# Mutating a helical minibinder against a BrnT family toxin

The starting design is a 63-residue minibinder that rests its first and third helices on a BrnT family toxin from a Hyphomicrobiales bacterium.

Target sequence: MMPKPRQAYTLVEEAGFAEFEWHEAKRSRNWNVHQLDFEDVKDIFLRPHVCAPSIRGKEQRWSAVGLLDGVEVTVIFTMRGERCRLISARRARHDERRTYHEAVRHRSTEGKN

Starting binder sequence: QIIRVYRYLIRLLVNQLEANGLEELADDLLKKAFSLSKSGGSREEFEDLIQRFFDEFYEKIKQ

Modelled complex:
Amino acid sequence: MMPKPRQAYTLVEEAGFAEFEWHEAKRSRNWNVHQLDFEDVKDIFLRPHVCAPSIRGKEQRWSAVGLLDGVEVTVIFTMRGERCRLISARRARHDERRTYHEAVRHRSTEGKN
Amino acid sequence: QIIRVYRYLIRLLVNQLEANGLEELADDLLKKAFSLSKSGGSREEFEDLIQRFFDEFYEKIKQ
């Protein structure tokens, strides 16, 4: 049978997004469910993170795994023009944490470009 | 910077295509991105390129 599609994460030192947006109802729900606030979560993009196109649906969505206050988080986002629209954020799963740490371990000694 | 963001997304997509055995699509994306960069492509042109190849990727993996 055909192999399952795979998420191929790429290490990125920083994304350079100038602006972020989100729906406030989704921000509130994300806080209530995951105890992660989009206002804080956006900061993972300023530090080394791993990112890939999402393979979960047909909409243009991207998945990032990064560190927020010592905790690995997974963020789903899309682009609205130049704005990064945050869709959801949760604690990273075990395999996502492993991917993140392996990628960061192999990078140069500096934390950003 | 606008160009940096588009390079970032294109790199993610190229890597994803290659990892899933879609090397011809990855090469095509790289060539088109280089051509746009060389000609001074607009933000909209880069966005359309990314959307098109994302859609092609999805079509290839959904079966």
């Amino acid at each position: 049978m055909m192999p399952k599609p795979r998420q191929a994460y790429t290490l990125v030192e920083e994304a350079g997004f100038a602006e972020f947006e989100w729906h406030e109802a989704k921000r509130s729900r994300n806080w209530n469910v995951h105890q992660l606030d989009f206002e804080d979560v956006k900061d993972i993009f300023l530090r080394p993170h791993v990112c890939a196109p999402s393979i979960r649906g047909k909409e243009q969505r991207w998945s990032a795994v990064g560190l927020l206050d010592g905790v690995e988080v997974t963020v789903i986002f899309t682009m609205r023009g130049e704005r990064c629209r945050l869709i959801s954020a949760r604690r990273a799963r075990h395999d996502e944490r492993r991917t993140y740490h392996e990628a960061v371990r192999h990078r140069s000694t500096e934390g950003k470009n | 910077q606008i160009i940096r963001v588009y390079r970032y997304l294109i790199r993610l997509l190229v890597n994803q295509l290659e990892a899933n055995g879609l090397e011809e699509l990855a090469d095509d994306l790289l060539k088109k991105a280089f051509s746009l960069s060389k000609s001074g492509g607009s933000r909209e042109e880069f966005e359309d390129l990314i959307q098109r190849f994302f859609d092609e990727f999805y079509e290839k993996i959904k079966q």

Helix 1 lies across the target's strands, with the binder's Leu9 and Leu12 against target Trp62. Helix 3 brings Ile50 and Phe54 to the same tryptophan, then follows the target loop that carries Ile55 through Gln60. Toward the edges, the binder's Arg4 and Arg43 form salt bridges with target Glu14 and Glu82.

All structures and binding effects here are computed from modelled interfaces, and none is measured. Every mutation is in the binder, and each design is compared with its parent, the best design up to that point.

## Methionine in place of Leu9

In the predictions, methionine in place of Leu9 appears to compromise binding. Leucine packs against target Trp62, whereas the mutant has no reliably modelled position on the target. Both side chains are hydrophobic, so leucine's branched, less flexible shape may be what matters.

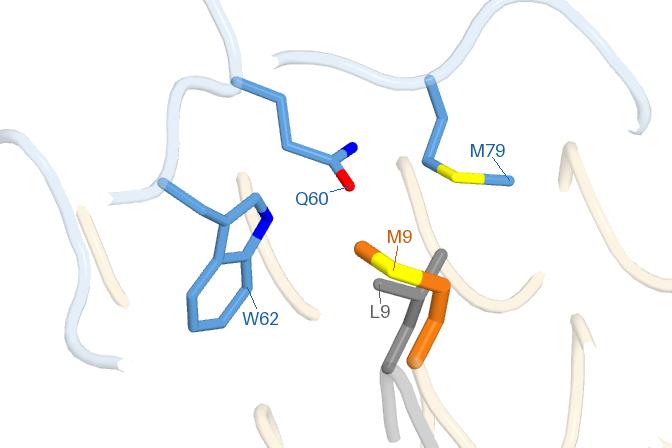
Methionine in place of Leu9 near target Gln60, Trp62 and Met79, with the old side chain gray, the new one orange and target residues blue. Throughout, dashed lines are the polar contacts of just the one model drawn; the discussion ignores those that don't recur across predictions.

## Arginine in place of Asn20

According to the model, arginine in place of Asn20 probably leaves recognition of the target intact. Asparagine's hydrogen bond to the backbone of target Arg6 goes, and arginine only grazes target Gln7 and Ile55. That bond seems dispensable, though the binder also trades packing on target Pro5 for Pro53. The parent stays.

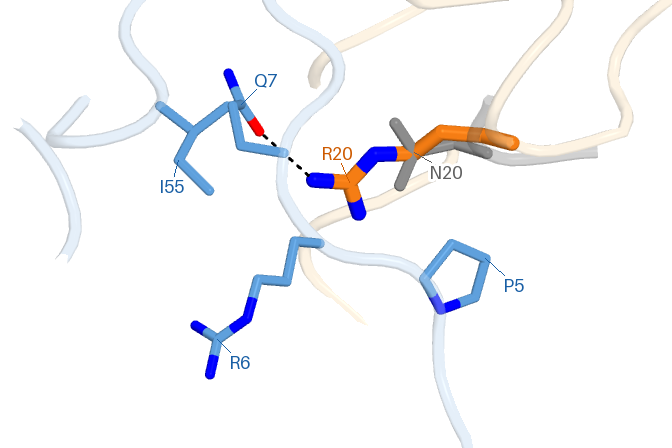
Arginine in place of Asn20, with target Pro5, Arg6, Gln7 and Ile55.

## Lysine in place of Ile61

When lysine replaces Ile61, predicted binding weakens. Isoleucine rests on target Pro5 and Ile55, and the mutant cannot be docked with confidence. A charged tip is presumably a poor partner for this nonpolar patch.

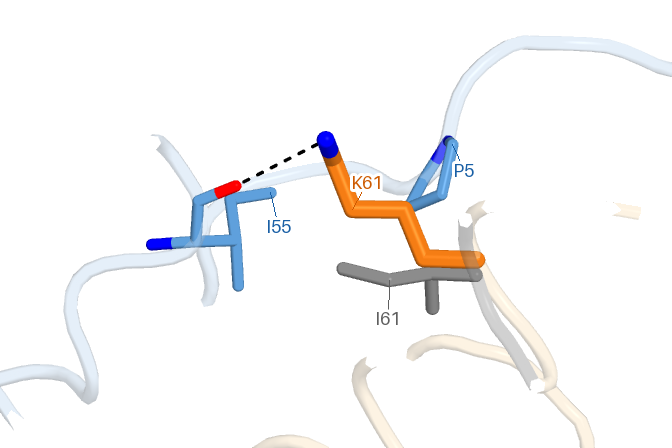
Lysine in place of Ile61, with target Pro5 and Ile55.

## Methionine in place of Arg4, phenylalanine in place of Val5, tyrosine in place of Phe54

Together, these mutations appear to compromise modelled binding. In the parent, Arg4 pairs with target Glu14, Val5 touches target Phe17, and Phe54 nestles against target Pro53, Glu59, Gln60 and Trp62. The mutant's placement is uncertain. Lost charge or added bulk could be responsible, but no single mutation can be blamed.

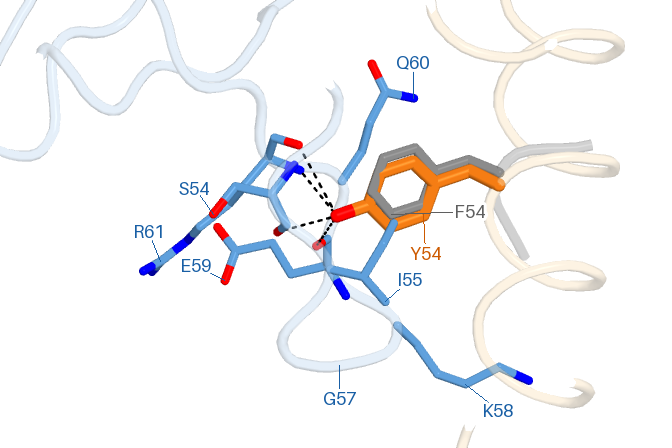
Tyrosine in place of Phe54, with target Ser54, Ile55 and Gly57 through Arg61.

## Serine in place of Phe54

The model suggests that serine in place of Phe54 severely impairs recognition. No convincing complex emerges. A small polar side chain cannot cover target Pro53 and Trp62 as the ring does, which points to Phe54 as an anchor.

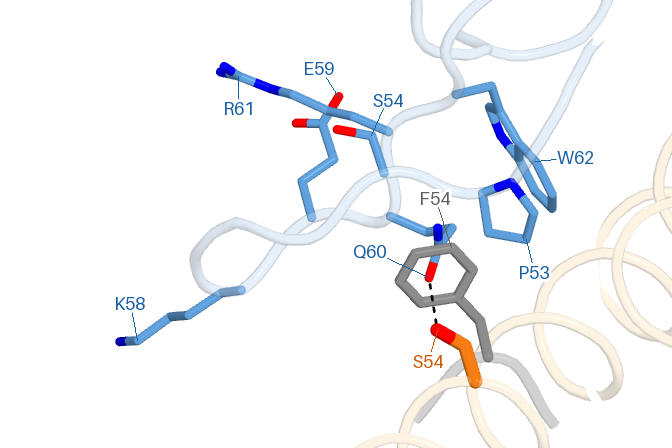
Serine in place of Phe54, with target Pro53, Ser54 and Lys58 through Trp62.

## Phenylalanine in place of Gln51

With phenylalanine in place of Gln51, binding is predicted to weaken. Glutamine hydrogen-bonds to target Gln60, which phenylalanine's ring cannot do. Since the mutant has no dependable binding geometry, lost polarity and added bulk both remain possible causes.

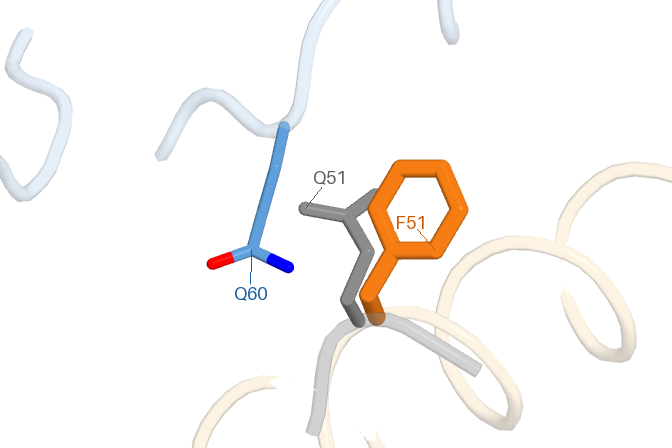
Phenylalanine in place of Gln51, with target Gln60.

## Valine in place of Leu12

In the calculations, valine in place of Leu12 appears to boost binding. Valine keeps leucine's contacts with target Thr10, Cys51 and Trp62 and adds Ala52. Nearby, the binder's Tyr8 now packs on target His49, and Leu9 reaches target Phe77. The shorter side chain may let the helix settle closer to the strands. This design becomes the parent.

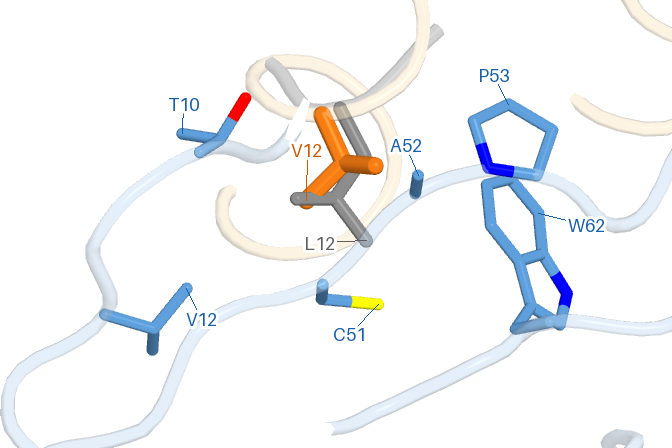
Valine in place of Leu12, with target Thr10, Val12, Cys51, Ala52, Pro53 and Trp62.

## Asparagine in place of Tyr8

By the model's estimate, asparagine in place of Tyr8 probably enhances recognition. Tyrosine lies against target Val12, Ala15, His49 and Cys51 and hydrogen-bonds to the histidine. Asparagine keeps only the Val12 packing, but hydrogen-bonds to the target backbone at Glu14 and Ala15, while the binder's Gln16 gains a bond to target Gln7.

A short amide suits the exposed backbone of a loop, and these bonds seem to outweigh packing lost here and elsewhere. Asn8 is carried forward.

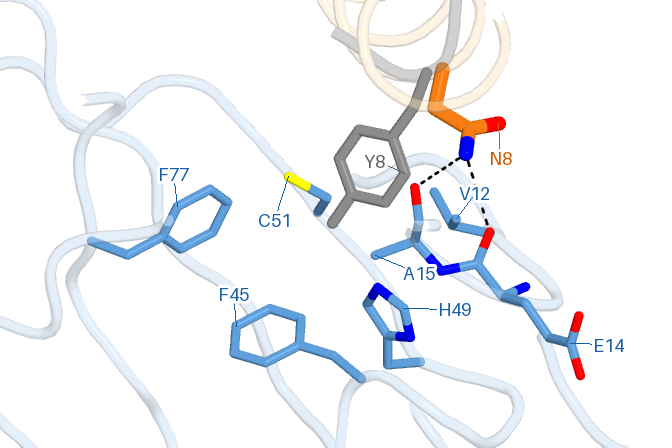
Asparagine in place of Tyr8, with target Val12, Glu14, Ala15, Phe45, His49, Cys51 and Phe77.

## Serine in place of Ile2

When serine replaces Ile2, computed binding is essentially unchanged. Neither side chain holds a lasting contact in this comparison, so there is probably little to lose. The binder's Tyr6 picks up target Met79, but the parent stands.

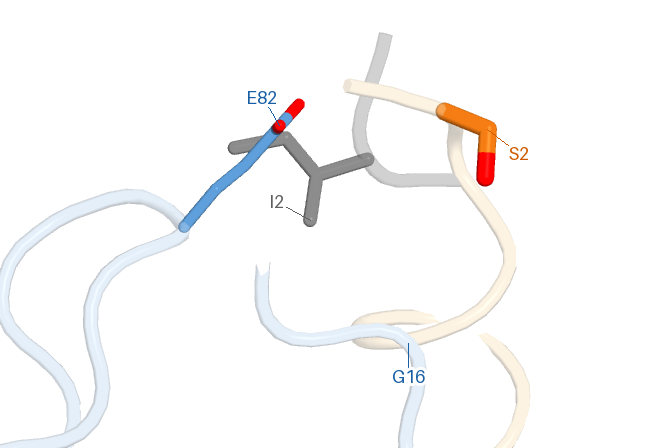
Serine in place of Ile2, with target Gly16 and Glu82.

## Aspartate in place of Tyr58

In the predictions, aspartate in place of Tyr58 appears to compromise binding. Tyrosine leans on target Gly57 and Lys58, while aspartate only brushes the glycine and forms no salt bridge with the lysine. This loop seems to favor a broad packing surface over an opposite charge here.

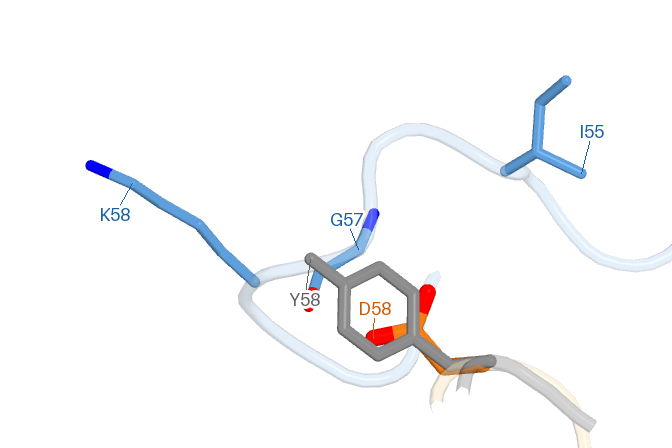
Aspartate in place of Tyr58, with target Ile55, Gly57 and Lys58.

## Lysine in place of Val12

According to the model, lysine in place of Val12 probably does heavy damage to recognition. Valine fits among target Thr10, Cys51, Ala52 and Trp62, and the mutant finds no trustworthy docking position. A site that prefers valine to leucine likely has little room for a long side chain, let alone a buried charge.

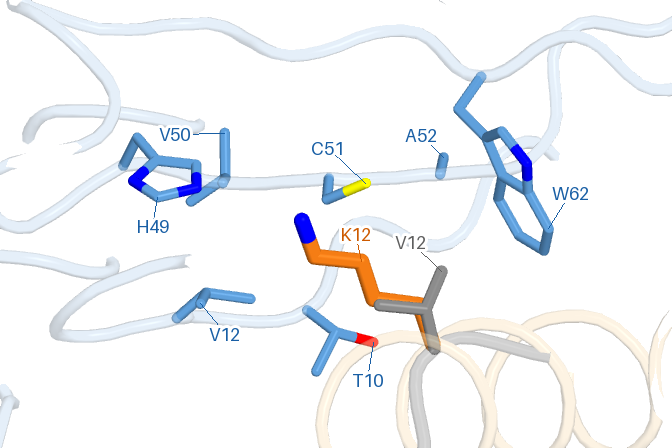
Lysine in place of Val12, laid onto the parent's pose, with target Thr10, Val12, His49 through Ala52 and Trp62.

## Arginine in place of Leu9

With arginine in place of Leu9, predicted binding weakens. Leucine packs on target Trp62 and Met79 in this parent. Arginine makes no stable contact, and the binder sits differently. Taken with the methionine result, this suggests a need for both leucine's shape and its nonpolar character.

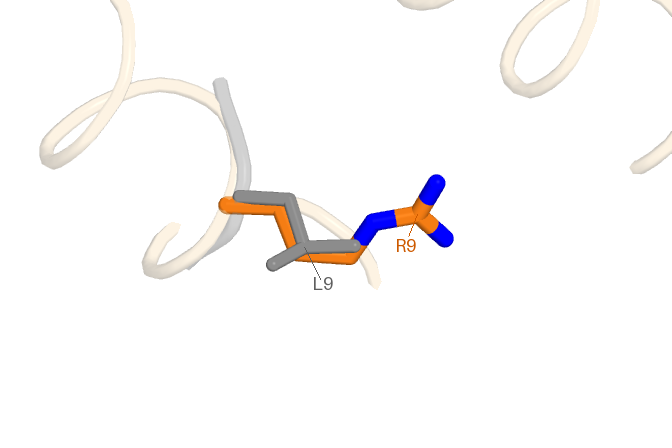
Arginine in place of Leu9, with the old binder laid onto the new pose and no target residue close enough to draw.

## Glutamate in place of Phe54

In the calculations, glutamate in place of Phe54 appears to compromise binding badly. Glutamate touches and hydrogen-bonds to target Gln60, but gives up the ring's packing on target Pro53 and Trp62. The binder's Gln51 and Tyr58 also lose contacts with the loop. As with serine, polarity seems a poor substitute for aromatic surface.

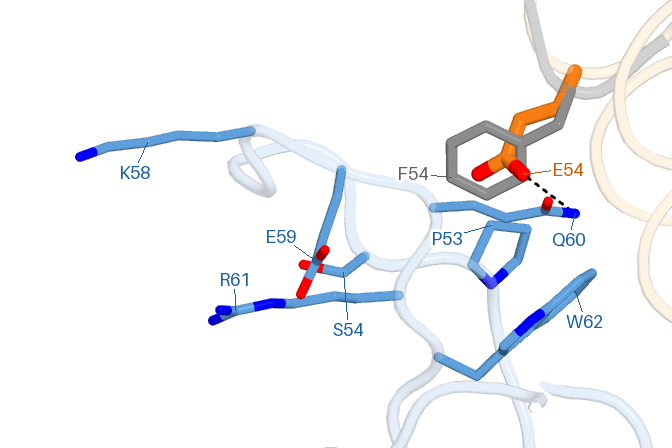
Glutamate in place of Phe54, with target Pro53, Ser54 and Lys58 through Trp62.

## Leucine in place of Arg11

The model suggests that leucine in place of Arg11 leaves recognition intact. Arginine packs on target Thr10 and hydrogen-bonds to the backbone of target Leu11, whereas the new leucine merely skims Thr10. Added packing by the binder's Tyr6 and Phe54 may compensate. The parent keeps Arg11.

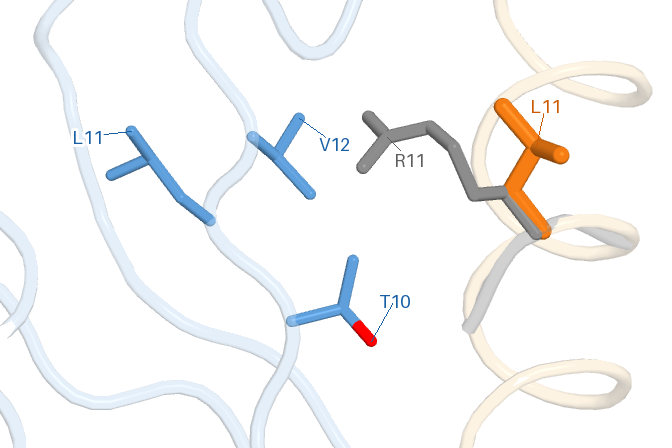
Leucine in place of Arg11, with target Thr10, Leu11 and Val12.

## Alanine in place of Val5, serine in place of Asp55, leucine in place of Ile61

When these mutations enter the parent together, predicted binding improves greatly. Alanine keeps valine's contacts with target Gly16 and Phe17 but lets go of Met79. Serine hydrogen-bonds to the backbone of target Lys58, which aspartate hardly reaches. Leucine covers target Pro5 and Ile55, as isoleucine does.

Elsewhere, the binder's Tyr6 engages target Met79 and the Gly81 backbone, and Leu9 regains target Phe77, though Gln16, Arg43 and Gln51 give up some contacts. Smaller side chains may allow closer seating, but the credit cannot be divided. All three mutations pass into the new parent.

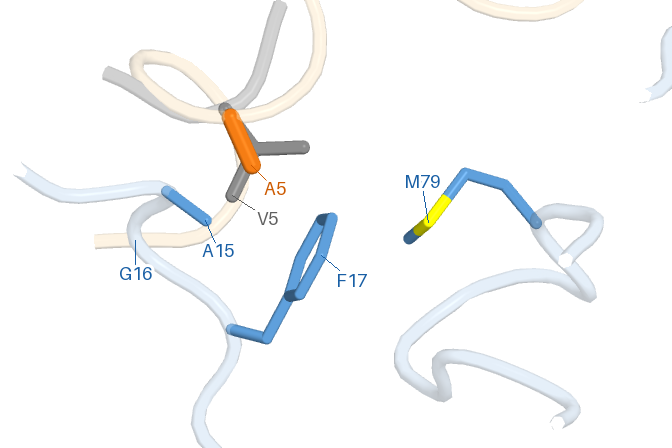
Alanine in place of Val5, with target Ala15, Gly16, Phe17 and Met79.

## Serine in place of Arg43

In the predictions, serine in place of Arg43 appears to compromise binding. Arginine packs on target Gly81 and forms a salt bridge with target Glu82. Serine manages only a hydrogen bond to the glutamate, and the binder's Arg11, Val12 and Ile50 each lose some packing. The long, charged side chain may help steady the whole binder.

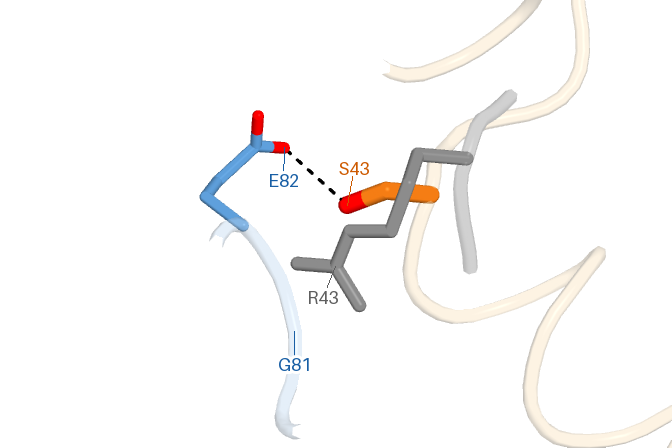
Serine in place of Arg43, with target Gly81 and Glu82.

## Serine in place of Gln1

According to the model, serine in place of Gln1 probably leaves recognition as it is. Either residue only grazes target Gly16, so the binder's tip likely contributes little. The parent is unchanged.

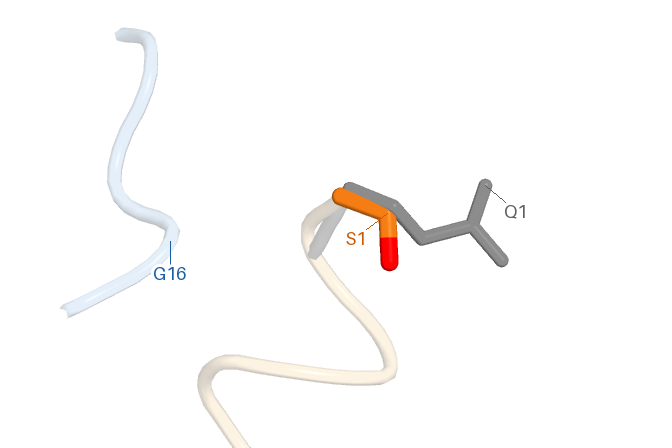
Serine in place of Gln1, with target Gly16.

## Lysine in place of Arg4, arginine in place of Glu18, tyrosine in place of Glu47

With these mutations combined, modelled binding weakens. Lysine forms a salt bridge with target Glu14, which Arg4 only brushes in this parent. Position 18 makes no steady contact either way. Tyrosine trades glutamate's faint touch on target Met79 through Gly81 for packing on target Gln60, which the binder's Ile50 loses. These mostly favorable-looking contacts do not explain the decline or single out a cause.

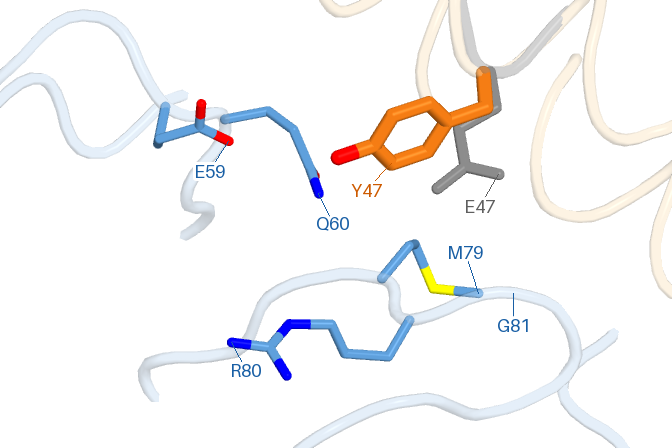
Tyrosine in place of Glu47, with target Glu59, Gln60, Met79, Arg80 and Gly81.

## Tyrosine in place of Phe46

When tyrosine replaces Phe46, predicted binding is essentially unchanged. Neither ring holds a contact with the target, so the extra hydroxyl presumably has nothing to offer it. The parent keeps Phe46.

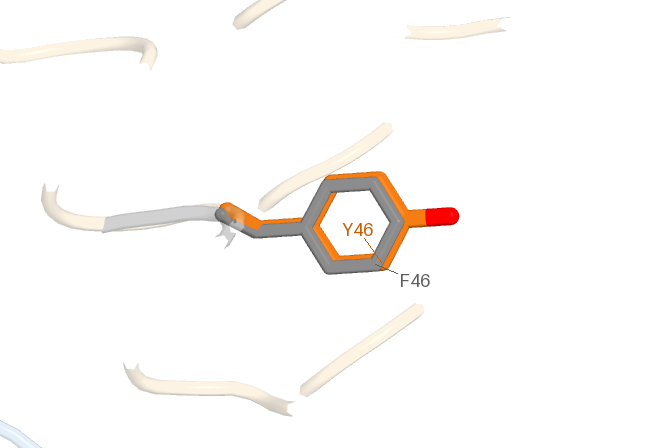
Tyrosine in place of Phe46, with no target residue close enough to draw.

## The best design

The best design carries Ala5, Asn8, Val12, Ser55 and Leu61. It is predicted to bind far better than the starting design, and its interface is modelled with confidence.

Final binder sequence: QIIRAYRNLIRVLVNQLEANGLEELADDLLKKAFSLSKSGGSREEFEDLIQRFFSEFYEKLKQ

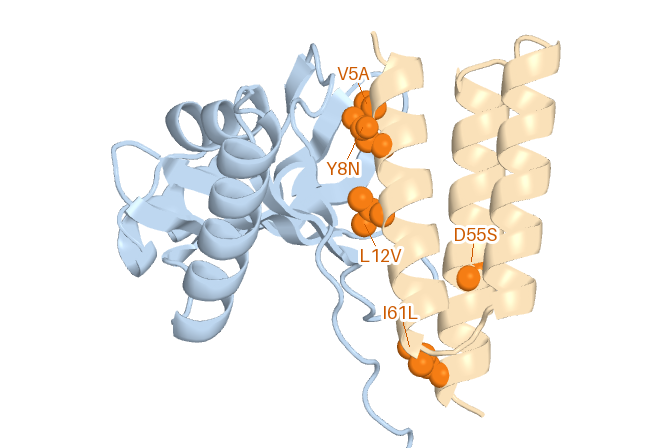
The final complex, with the target pale blue, the binder pale orange and side chains that differ from the start as orange spheres.

## What this target wants

The predictions favor a closely fitted hydrophobic center around target Trp62: leucine at binder position 9, compact valine at 12 and phenylalanine at 54. Along the neighboring loop, they favor tyrosine at binder position 58 and a branched hydrophobic residue at 61, facing target Pro5 and Ile55.

Around that center, they favor polar side chains with suitable partners: the binder's Asn8 for the target backbone at Glu14 and Ala15, its Gln51 for target Gln60, and its Arg43 for target Glu82. Ala5 and Ser55 look useful, but only as a package with Leu61. Binder positions 1, 2, 11, 20 and 46 tolerate the mutations tried.

The changes to avoid, by these predictions, are charges at binder positions 9, 12, 58 or 61, phenylalanine at 51 and, above all, lysine at 12 or the loss of the ring at 54.